The target is DNA ligase.

Target sequence: MSKLNRYRRKRDFRRTPEPRGGGERPITQLRFSIQKHAASHLHYDLRLEMDGVLKSWAIPKRPSLSPSERRLAIRTEDHPLSYRNFHGRIPKGEYGAGLVTVWDRGTYRGQHGGSEQDLLRGLRKGSLSFVLRGRKLRGDYALVRFKPPNQWLLIKTRDRRASTHEPPKSSRRARRSVK

Starting minibinder: MTPEDELLLRQFFALAEKISEDEFIEFAAEGGLLSITDLPDGRTRVDIALEGYEEISFTFSNGRVSAVELEPEPKR

A model of the two together, with the target as the first chain:
């Protein structure tokens, strides 16, 4: 079975501007991207180049810079390498309808200098540790399987400059506490 | 805060009060979970998607719910 089989089954390439994929050349430096997807529910899609495709997770909340925060990341179908730079509108009625923009992009590597095979082993075992070199996300991150088959957590792992503080949102307006 | 919001908060607090933090997170992982935050004072905040709101947040102290908050969506 092609690694892109699920990706292609979900799409009608006569109606979507998304690339069909295939024929892409792998490169030696692994790349990542994060696409902001303004669909019916806003989310962020993390793409990691691995094994000739983009291993992919949907993240409902903006990725964190803080080691105290663990974001839900739902594993989705593999995407073609050419999707890394995709931006545009997916039409209504199609899978994933909405506006896609590139939110972050860069390179990544295994945290301990591991090979791509080590990363693939980690993916199968449910634990990846890597270093992002993006415009927005930089430093040590992990993806850890939280609940099979597809629920993971995206975690910023410790660095000395990471903030654990998040600005209050509307907490002063709606807060209640237990006596 | 509206009377509807206050009632909703009380209902969610009452439900969360009946189970441990770990049990709550297991339940949330089946739908709606957004984020889990380790607060500096040792508490844990769990953010959940809720229709009609930006999110609803549950804070746990020593494994038991101690606060529930609603974050409204921006004005429509």
């Amino acid at each position: 079975m092609s690694k892109l089989n699920r990706y292609r089954r979900k799409r009608d390439f006569r109606r979507t501007p998304e690339p069909r994929g295939g024929g892409e050349r792998p490169i030696t430096q692994l790349r990542f991207s994060i696409q902001k997807h303004a669909a019916s529910h806003l989310h962020y899609d993390l793409r990691l180049e691995m094994d000739g495709v983009l291993k992919s997770w949907a993240i409902p909340k903006r990725p964190s810079l803080s080691p105290s925060e663990r974001r839900l990341a739902i594993r989705t179908e593999d995407h073609p390498l050419s999707y890394r730079n995709f931006h545009g509108r997916i039409p209504k009625g199609e899978y994933g309808a909405g506006l896609v923009t590139v939110w972050d992009r860069g390179t990544y590597r295994g945290q301990h200098g591991g090979s791509e095979q080590d990363l693939l082993r980690g993916l199968r075992k449910g634990s990846l540790s890597f270093v992002l070199r993006g415009r927005k996300l930089r430093g040590d991150y992990a993806l850890v399987r939280f609940k099979p088959p597809n629920q993971w957590l995206l975690i910023k792992t410790r660095d000395r400059r990471a903030s654990t503080h998040e600005p209050p949102k509307s907490s002063r307006r709606a807060r209640r506490s237990v006596k | 805060m509206t009377p509807e919001d206050e009632l909703l908060l009380r209902q969610f607090f009452a439900l969360a009060e009946k189970i441990s933090e770990d049990e709550f997170i297991e339940f949330a992982a089946e739908g709606g979970l957004l984020s889990i935050t380790d607060l500096p004072d040792g508490r844990t905040r769990v953010d959940i998607a809720l229709e009609g709101y930006e999110e609803i947040s549950f804070t746990f102290s020593n494994g038991r719910v101690s606060a529930v908050e609603l974050e409204p969506e921006p004005k429509r």

All structures and binding outcomes here are computed, not measured.

## Candidate 1: E30D

Benchmarked against the starting design, the E30D variant ranks higher for predicted binding. In the binder's second helix, either acid forms a salt bridge with target K147. With the shorter aspartate, binder E26 also gains a backbone hydrogen bond to K147, so the helix may sit more snugly. This becomes the current lead.

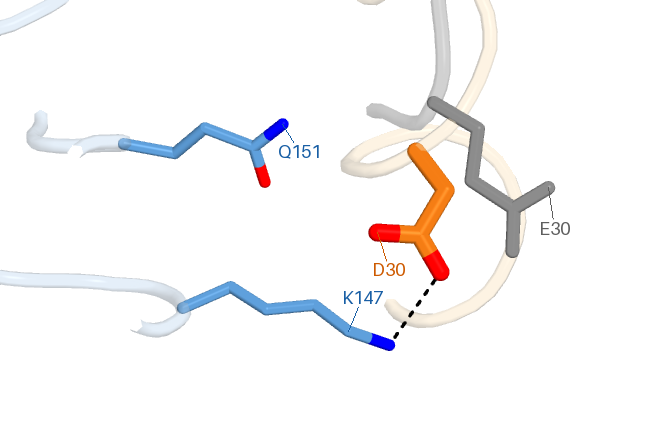
E30D beside target K147 and Q151, with the old side chain gray, the new one orange and target residues blue. The close-ups each come from a single predicted structure, whose polar contacts are dashed; only those that persist from model to model count as bonds in the text.

## Candidate 2: A29T, E54G, E69D

Predicted binding, given A29T, E54G and E69D, drops sharply. Binder A29, in helix 2, rests against target F146 and makes a backbone hydrogen bond to Q151, while binder strand residues E54 and E69 have no stable target contacts. The variant cannot be placed reliably. Threonine may crowd the alanine's spot, but the edits are not separated, and none is kept.

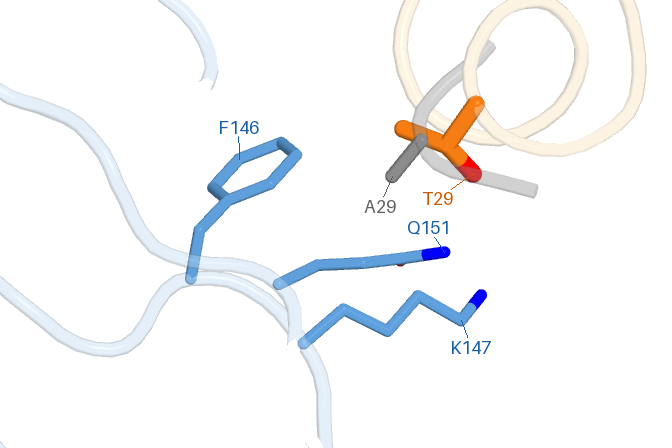
A29T overlaid on the lead's pose, near target F146, K147 and Q151.

## Candidate 3: D47L

If the binder takes on D47L, its engagement with the target is expected to be preserved. This strand 2 position trades a salt bridge with target K61 for packing against the same lysine, whose long hydrocarbon stem plausibly suits leucine. The lead keeps D47.

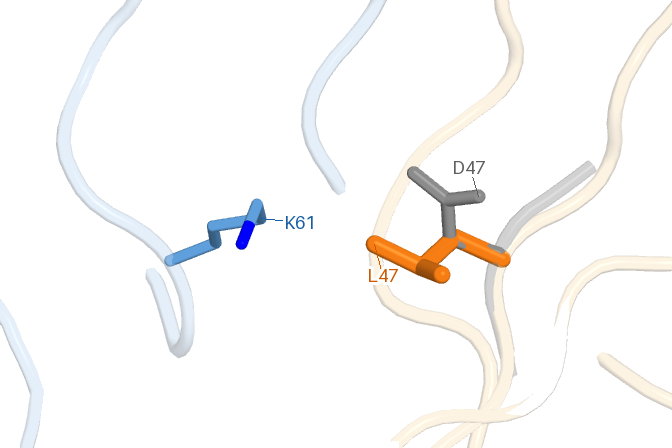
D47L beside target K61.

## Candidate 4: L33M

Against the current lead, L33M ranks about equally for predicted binding. The loop leucine touches target L72 and F146, whereas methionine retains only F146. The binder shifts, bringing its F13 against target V178 and its E17 into a salt bridge with target K179, which may offset the loss. L33 stays.

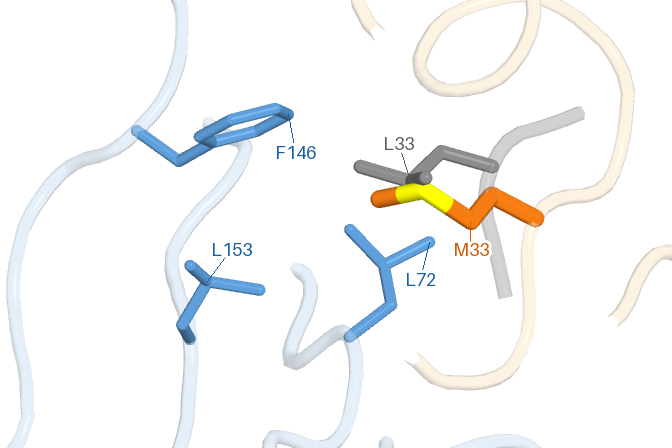
L33M among target L72, F146 and L153.

## Candidate 5: F13I, I36V

With F13I and I36V, modelled binding falls steeply. Binder position 13, in helix 1, has no lasting target contact before or after. In strand 1, valine keeps isoleucine's backbone pairing and packing with target R70. The pose moves, but these contacts do not explain the loss. Both edits are dropped.

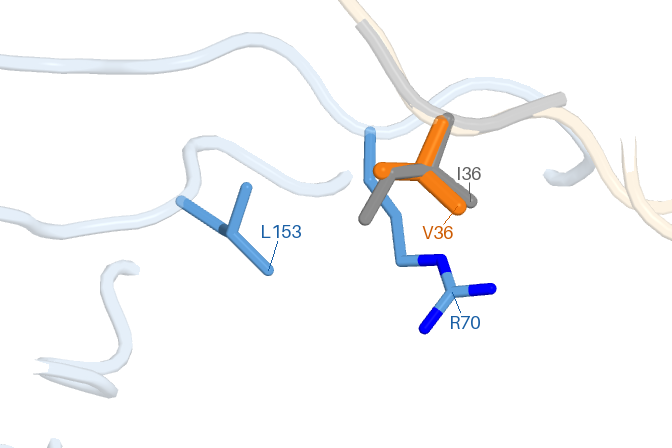
I36V with target R70 and L153.

## Candidate 6: A29I, I36Y, E69V

Should the binder take on A29I, I36Y and E69V, its engagement is predicted to be badly impaired. No dependable pose emerges. Binder E69 has no steady partner, but the other edits add bulk at the interface, position 29 against target F146 and position 36 against target R70. Crowding at either is plausible, and the lead stands.

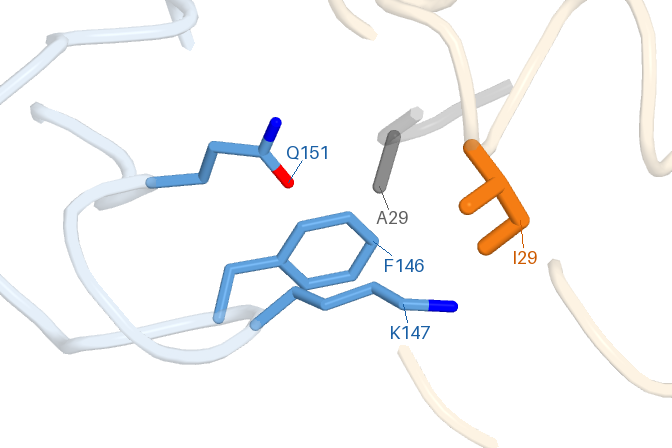
A29I superimposed on the lead's pose, with target F146, K147 and Q151.

## Candidate 7: D30W, A67I

Compared with the current lead, the D30W and A67I variant ranks far lower for computed binding, and is set aside. Its placement is uncertain. Tryptophan is bulky and cannot replace the salt bridge from binder D30 to target K147. That is the likelier cause, although enlarging A67, which lies in strand 4 without a target partner, could disturb the binder's fold.

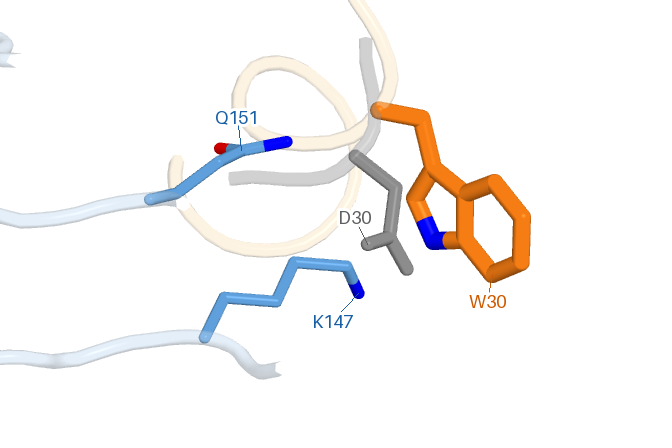
D30W next to target K147 and Q151.

## Candidate 8: D30T, S35T, T37S

Given D30T, S35T and T37S, predicted binding plunges, so the lead is unchanged. Threonine at 30 removes the charge facing target K147. In strand 1, binder S35 normally hydrogen bonds to target R71 and the R70 backbone, while T37 leans on target E69. Even conservative swaps could upset that fit, but no trustworthy pose is available to show it.

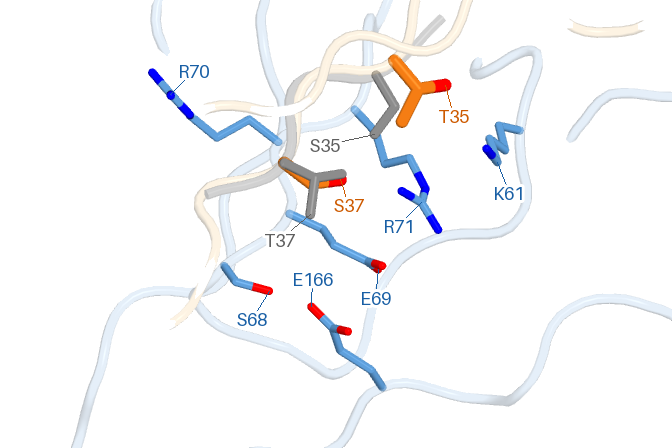
S35T and T37S laid onto the lead's pose, along target S68, E69, R70 and R71.

## Candidate 9: E26D, A29L

If the binder adopts E26D and A29L, its engagement is expected to weaken. In helix 2, E26 gives target K147 a salt bridge and a backbone hydrogen bond, while the shorter D26 hardly reaches it. L29 keeps the backbone bond to target Q151 and touches F146, K147 and Q151. The wider packing apparently fails to compensate, or itself displaces the helix. Neither edit is kept.

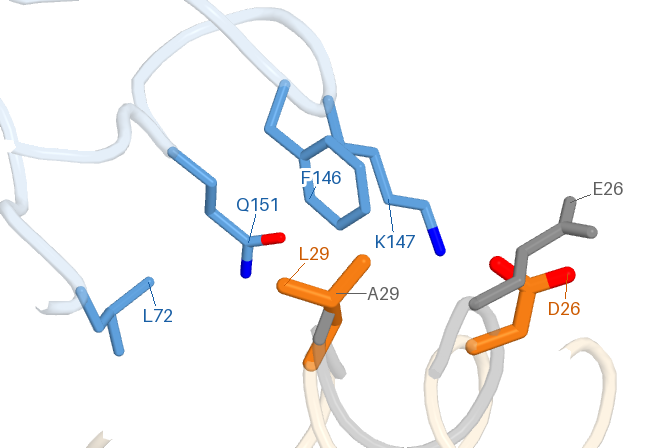
A29L and E26D with target L72, F146, K147 and Q151.

## Candidate 10: D38Y, P72D, K75Q

Benchmarked against the current lead, the D38Y, P72D and K75Q variant ranks much lower for predicted binding. Binder D38, in strand 1, pairs with the backbone of target S68 and forms a salt bridge with R70. Binder loop residues P72 and K75 make no regular target contact. The new pose is unresolved, with the lost charge at 38 a reasonable suspect. The lead holds.

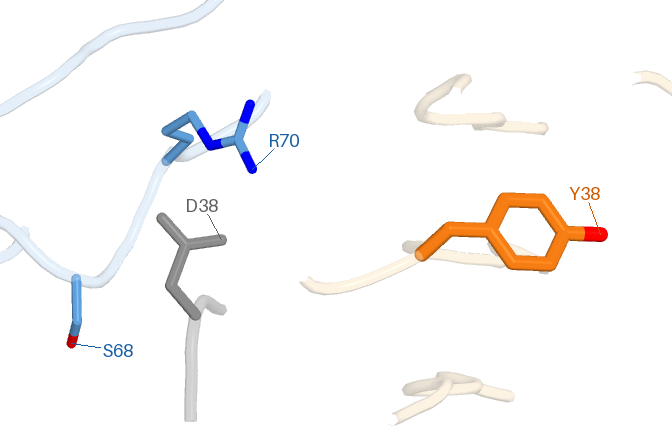
D38Y overlaid on the lead's pose, beside target S68 and R70.

## Candidate 11: D38G, L70Q

Computed binding, given D38G and L70Q, drops heavily, and both are discarded. There is no convincing pose. Glycine, like tyrosine, cannot form the salt bridge with target R70, and it may loosen the strand. Binder L70, in strand 4, has no steady target contact, but a polar replacement could affect folding.

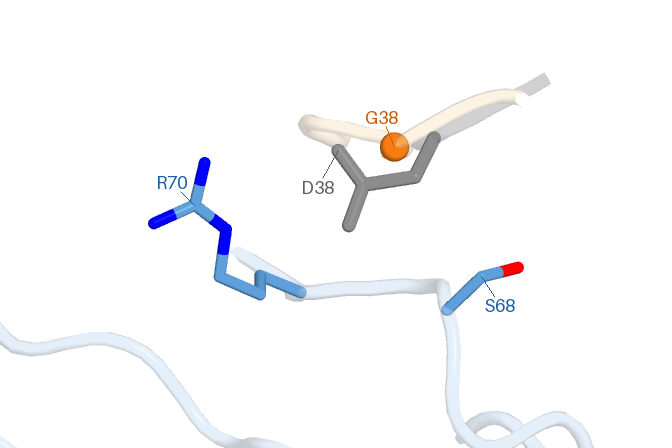
D38G with target S68 and R70.

## Candidate 12: M1I, I25K, E55D

If the binder takes on M1I, I25K and E55D, its modelled engagement suffers greatly. M1 has no persistent contact in the lead. I25K puts a charge where helix 2 meets the ring of target F146, and E55D shortens the strand 3 acid that pairs with target K61. Either could matter, but the variant's position is too uncertain to tell. None carries forward.

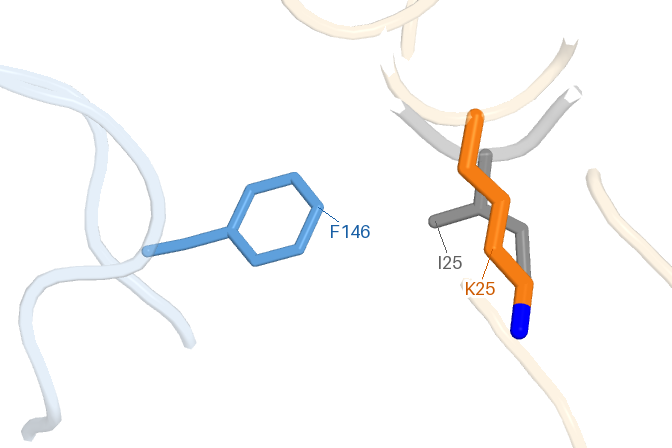
I25K beside target F146.

## Candidate 13: Y53A

Set against the current lead, Y53A ranks about the same for predicted binding. Neither side chain at this loop position steadily contacts the target. The binder shifts and its I25 leaves target F146, suggesting that this contact is dispensable. The lead retains Y53.

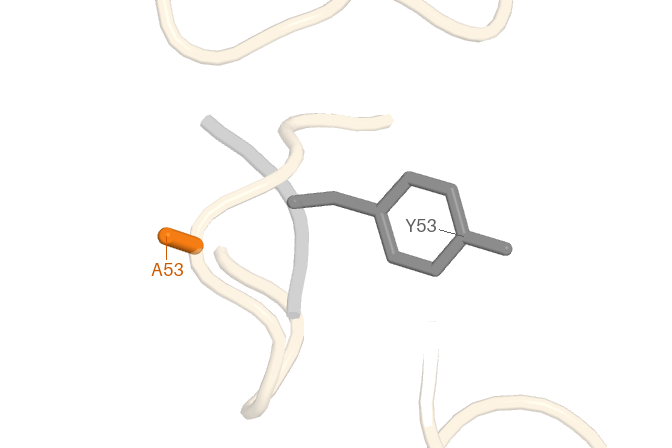
Y53A with the old binder laid onto the new pose and no target residue close enough to draw.

## Candidate 14: L15K, E26M, E71S

With L15K, E26M and E71S, predicted binding rises. Binder M26 gives up the salt bridge with target K147 but keeps the backbone hydrogen bond, and now lies against both F146 and K147. A flexible, nonpolar side chain plausibly suits that aromatic ring and lysine stem. The pose adjusts, and binder I25 loses contact with F146.

Binder positions 15 (helix 1) and 71 (strand 4) have no stable target contacts either way, so E26M is the likeliest contributor, though it is not isolated. All three edits enter the current lead.

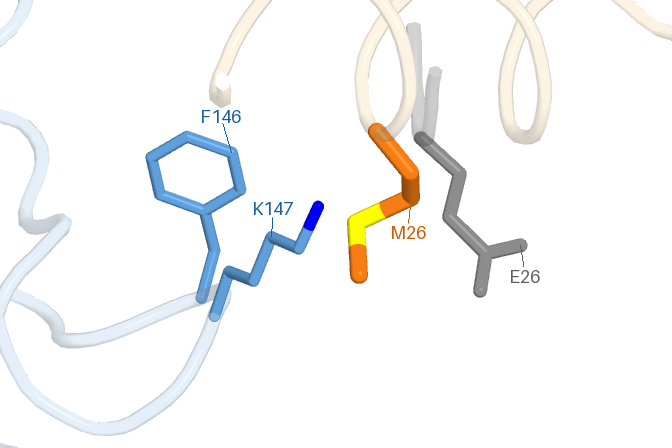
E26M against target F146 and K147.

## Candidate 15: F13I, L34Q

If the binder acquires F13I and L34Q, its engagement is expected to be enhanced. In strand 1, Q34 keeps the backbone pairing with target L72 and the contact with P60, but loses leucine's contact with K61. Binder L33 gains packing against target F146, perhaps because the neighboring strand settles differently. Position 13 still has no steady partner. Both edits join the current lead.

F13I also appears in candidate 5, which casts suspicion on I36V there, although the backgrounds differ.

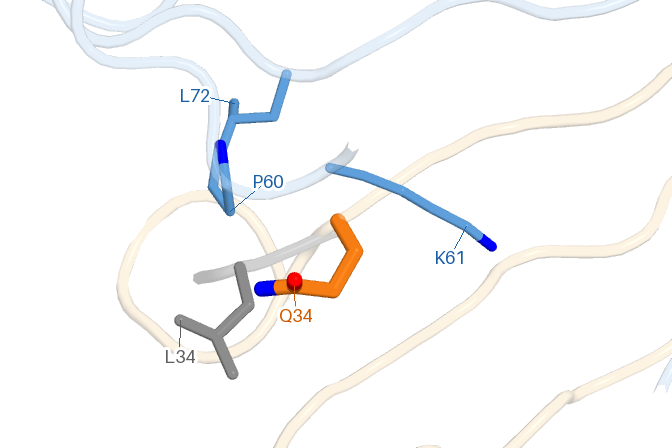
L34Q near target P60, K61 and L72.

## Candidate 16: E55V, S66V

Relative to the current lead, the E55V and S66V variant ranks far lower for modelled binding, and is not kept. It finds no reliable placement. Valine cannot reproduce the salt bridge from binder E55 to target K61. S66, in strand 4, lacks a steady target contact, so the lost acid is the more direct explanation, though unproven.

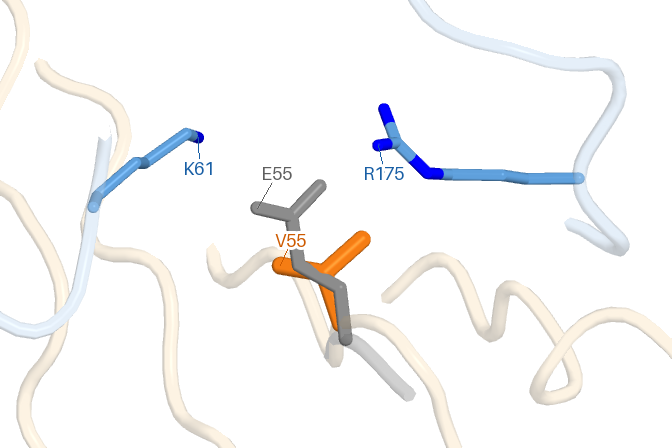
E55V superimposed on the lead's pose, with target K61 and R175.

## Candidate 17: S20T

Predicted binding, given S20T, stays level. This binder loop position makes no sustained target contact as serine or threonine, so the extra methyl group probably has little to act on. S20 stays.

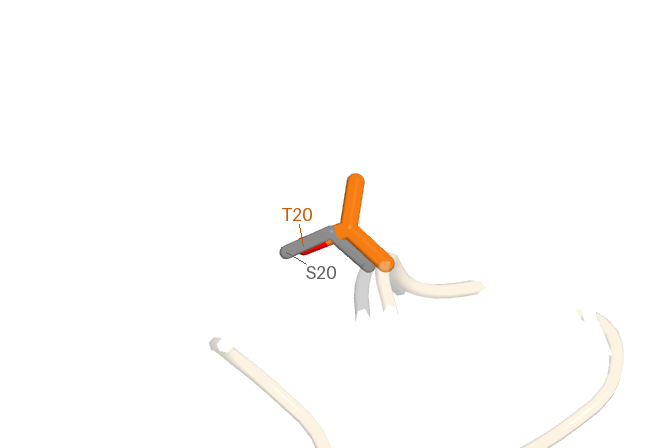
S20T, with no target residue near enough to show.

## The overall best design

Candidate 15 is the best, carrying F13I, L15K, E26M, E30D, L34Q and E71S. Its predicted binding is far better than the starting design's, and its interface is modelled with confidence.

Final sequence: MTPEDELLLRQFIAKAEKISEDEFIMFAADGGLQSITDLPDGRTRVDIALEGYEEISFTFSNGRVSAVELSPEPKR

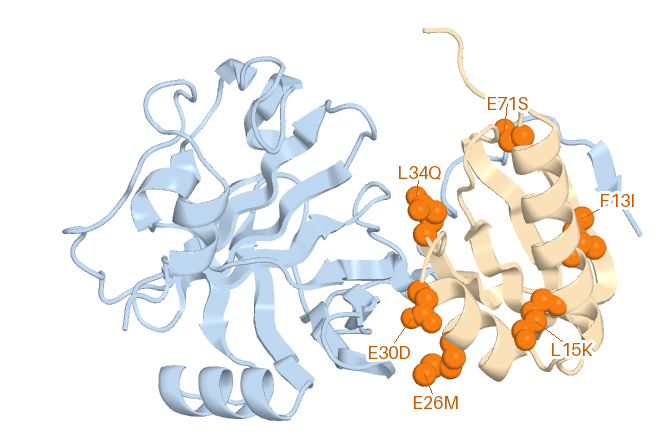
The final complex, with the target pale blue, the binder pale orange and side chains that differ from the start as orange spheres.

## What this target wants

The predictions favor a binder strand whose Q34, I36 and D38 pair backbone to backbone with target L72, R70 and S68. Along it, S35 supplies a small hydrogen-bonding side chain, I36 gives nonpolar contact with target R70 and L153, and T37 meets target E69.

Around target F146, they favor nonpolar side chains: methionine at binder position 26, a small alanine at 29, and leucine or methionine at 33. Acids suit the surrounding positive charges, with binder D30 facing target K147, D38 facing R70 and E55 facing K61. Binder D47 also pairs with K61, but leucine does about as well there.

The predictions argue against enlarging A29, replacing I36, putting a positive charge at 25, removing the acids at 30 or 38, and shortening or removing the one at 55. Each of these cautions comes from combined edits, so the blame on any single position remains an inference.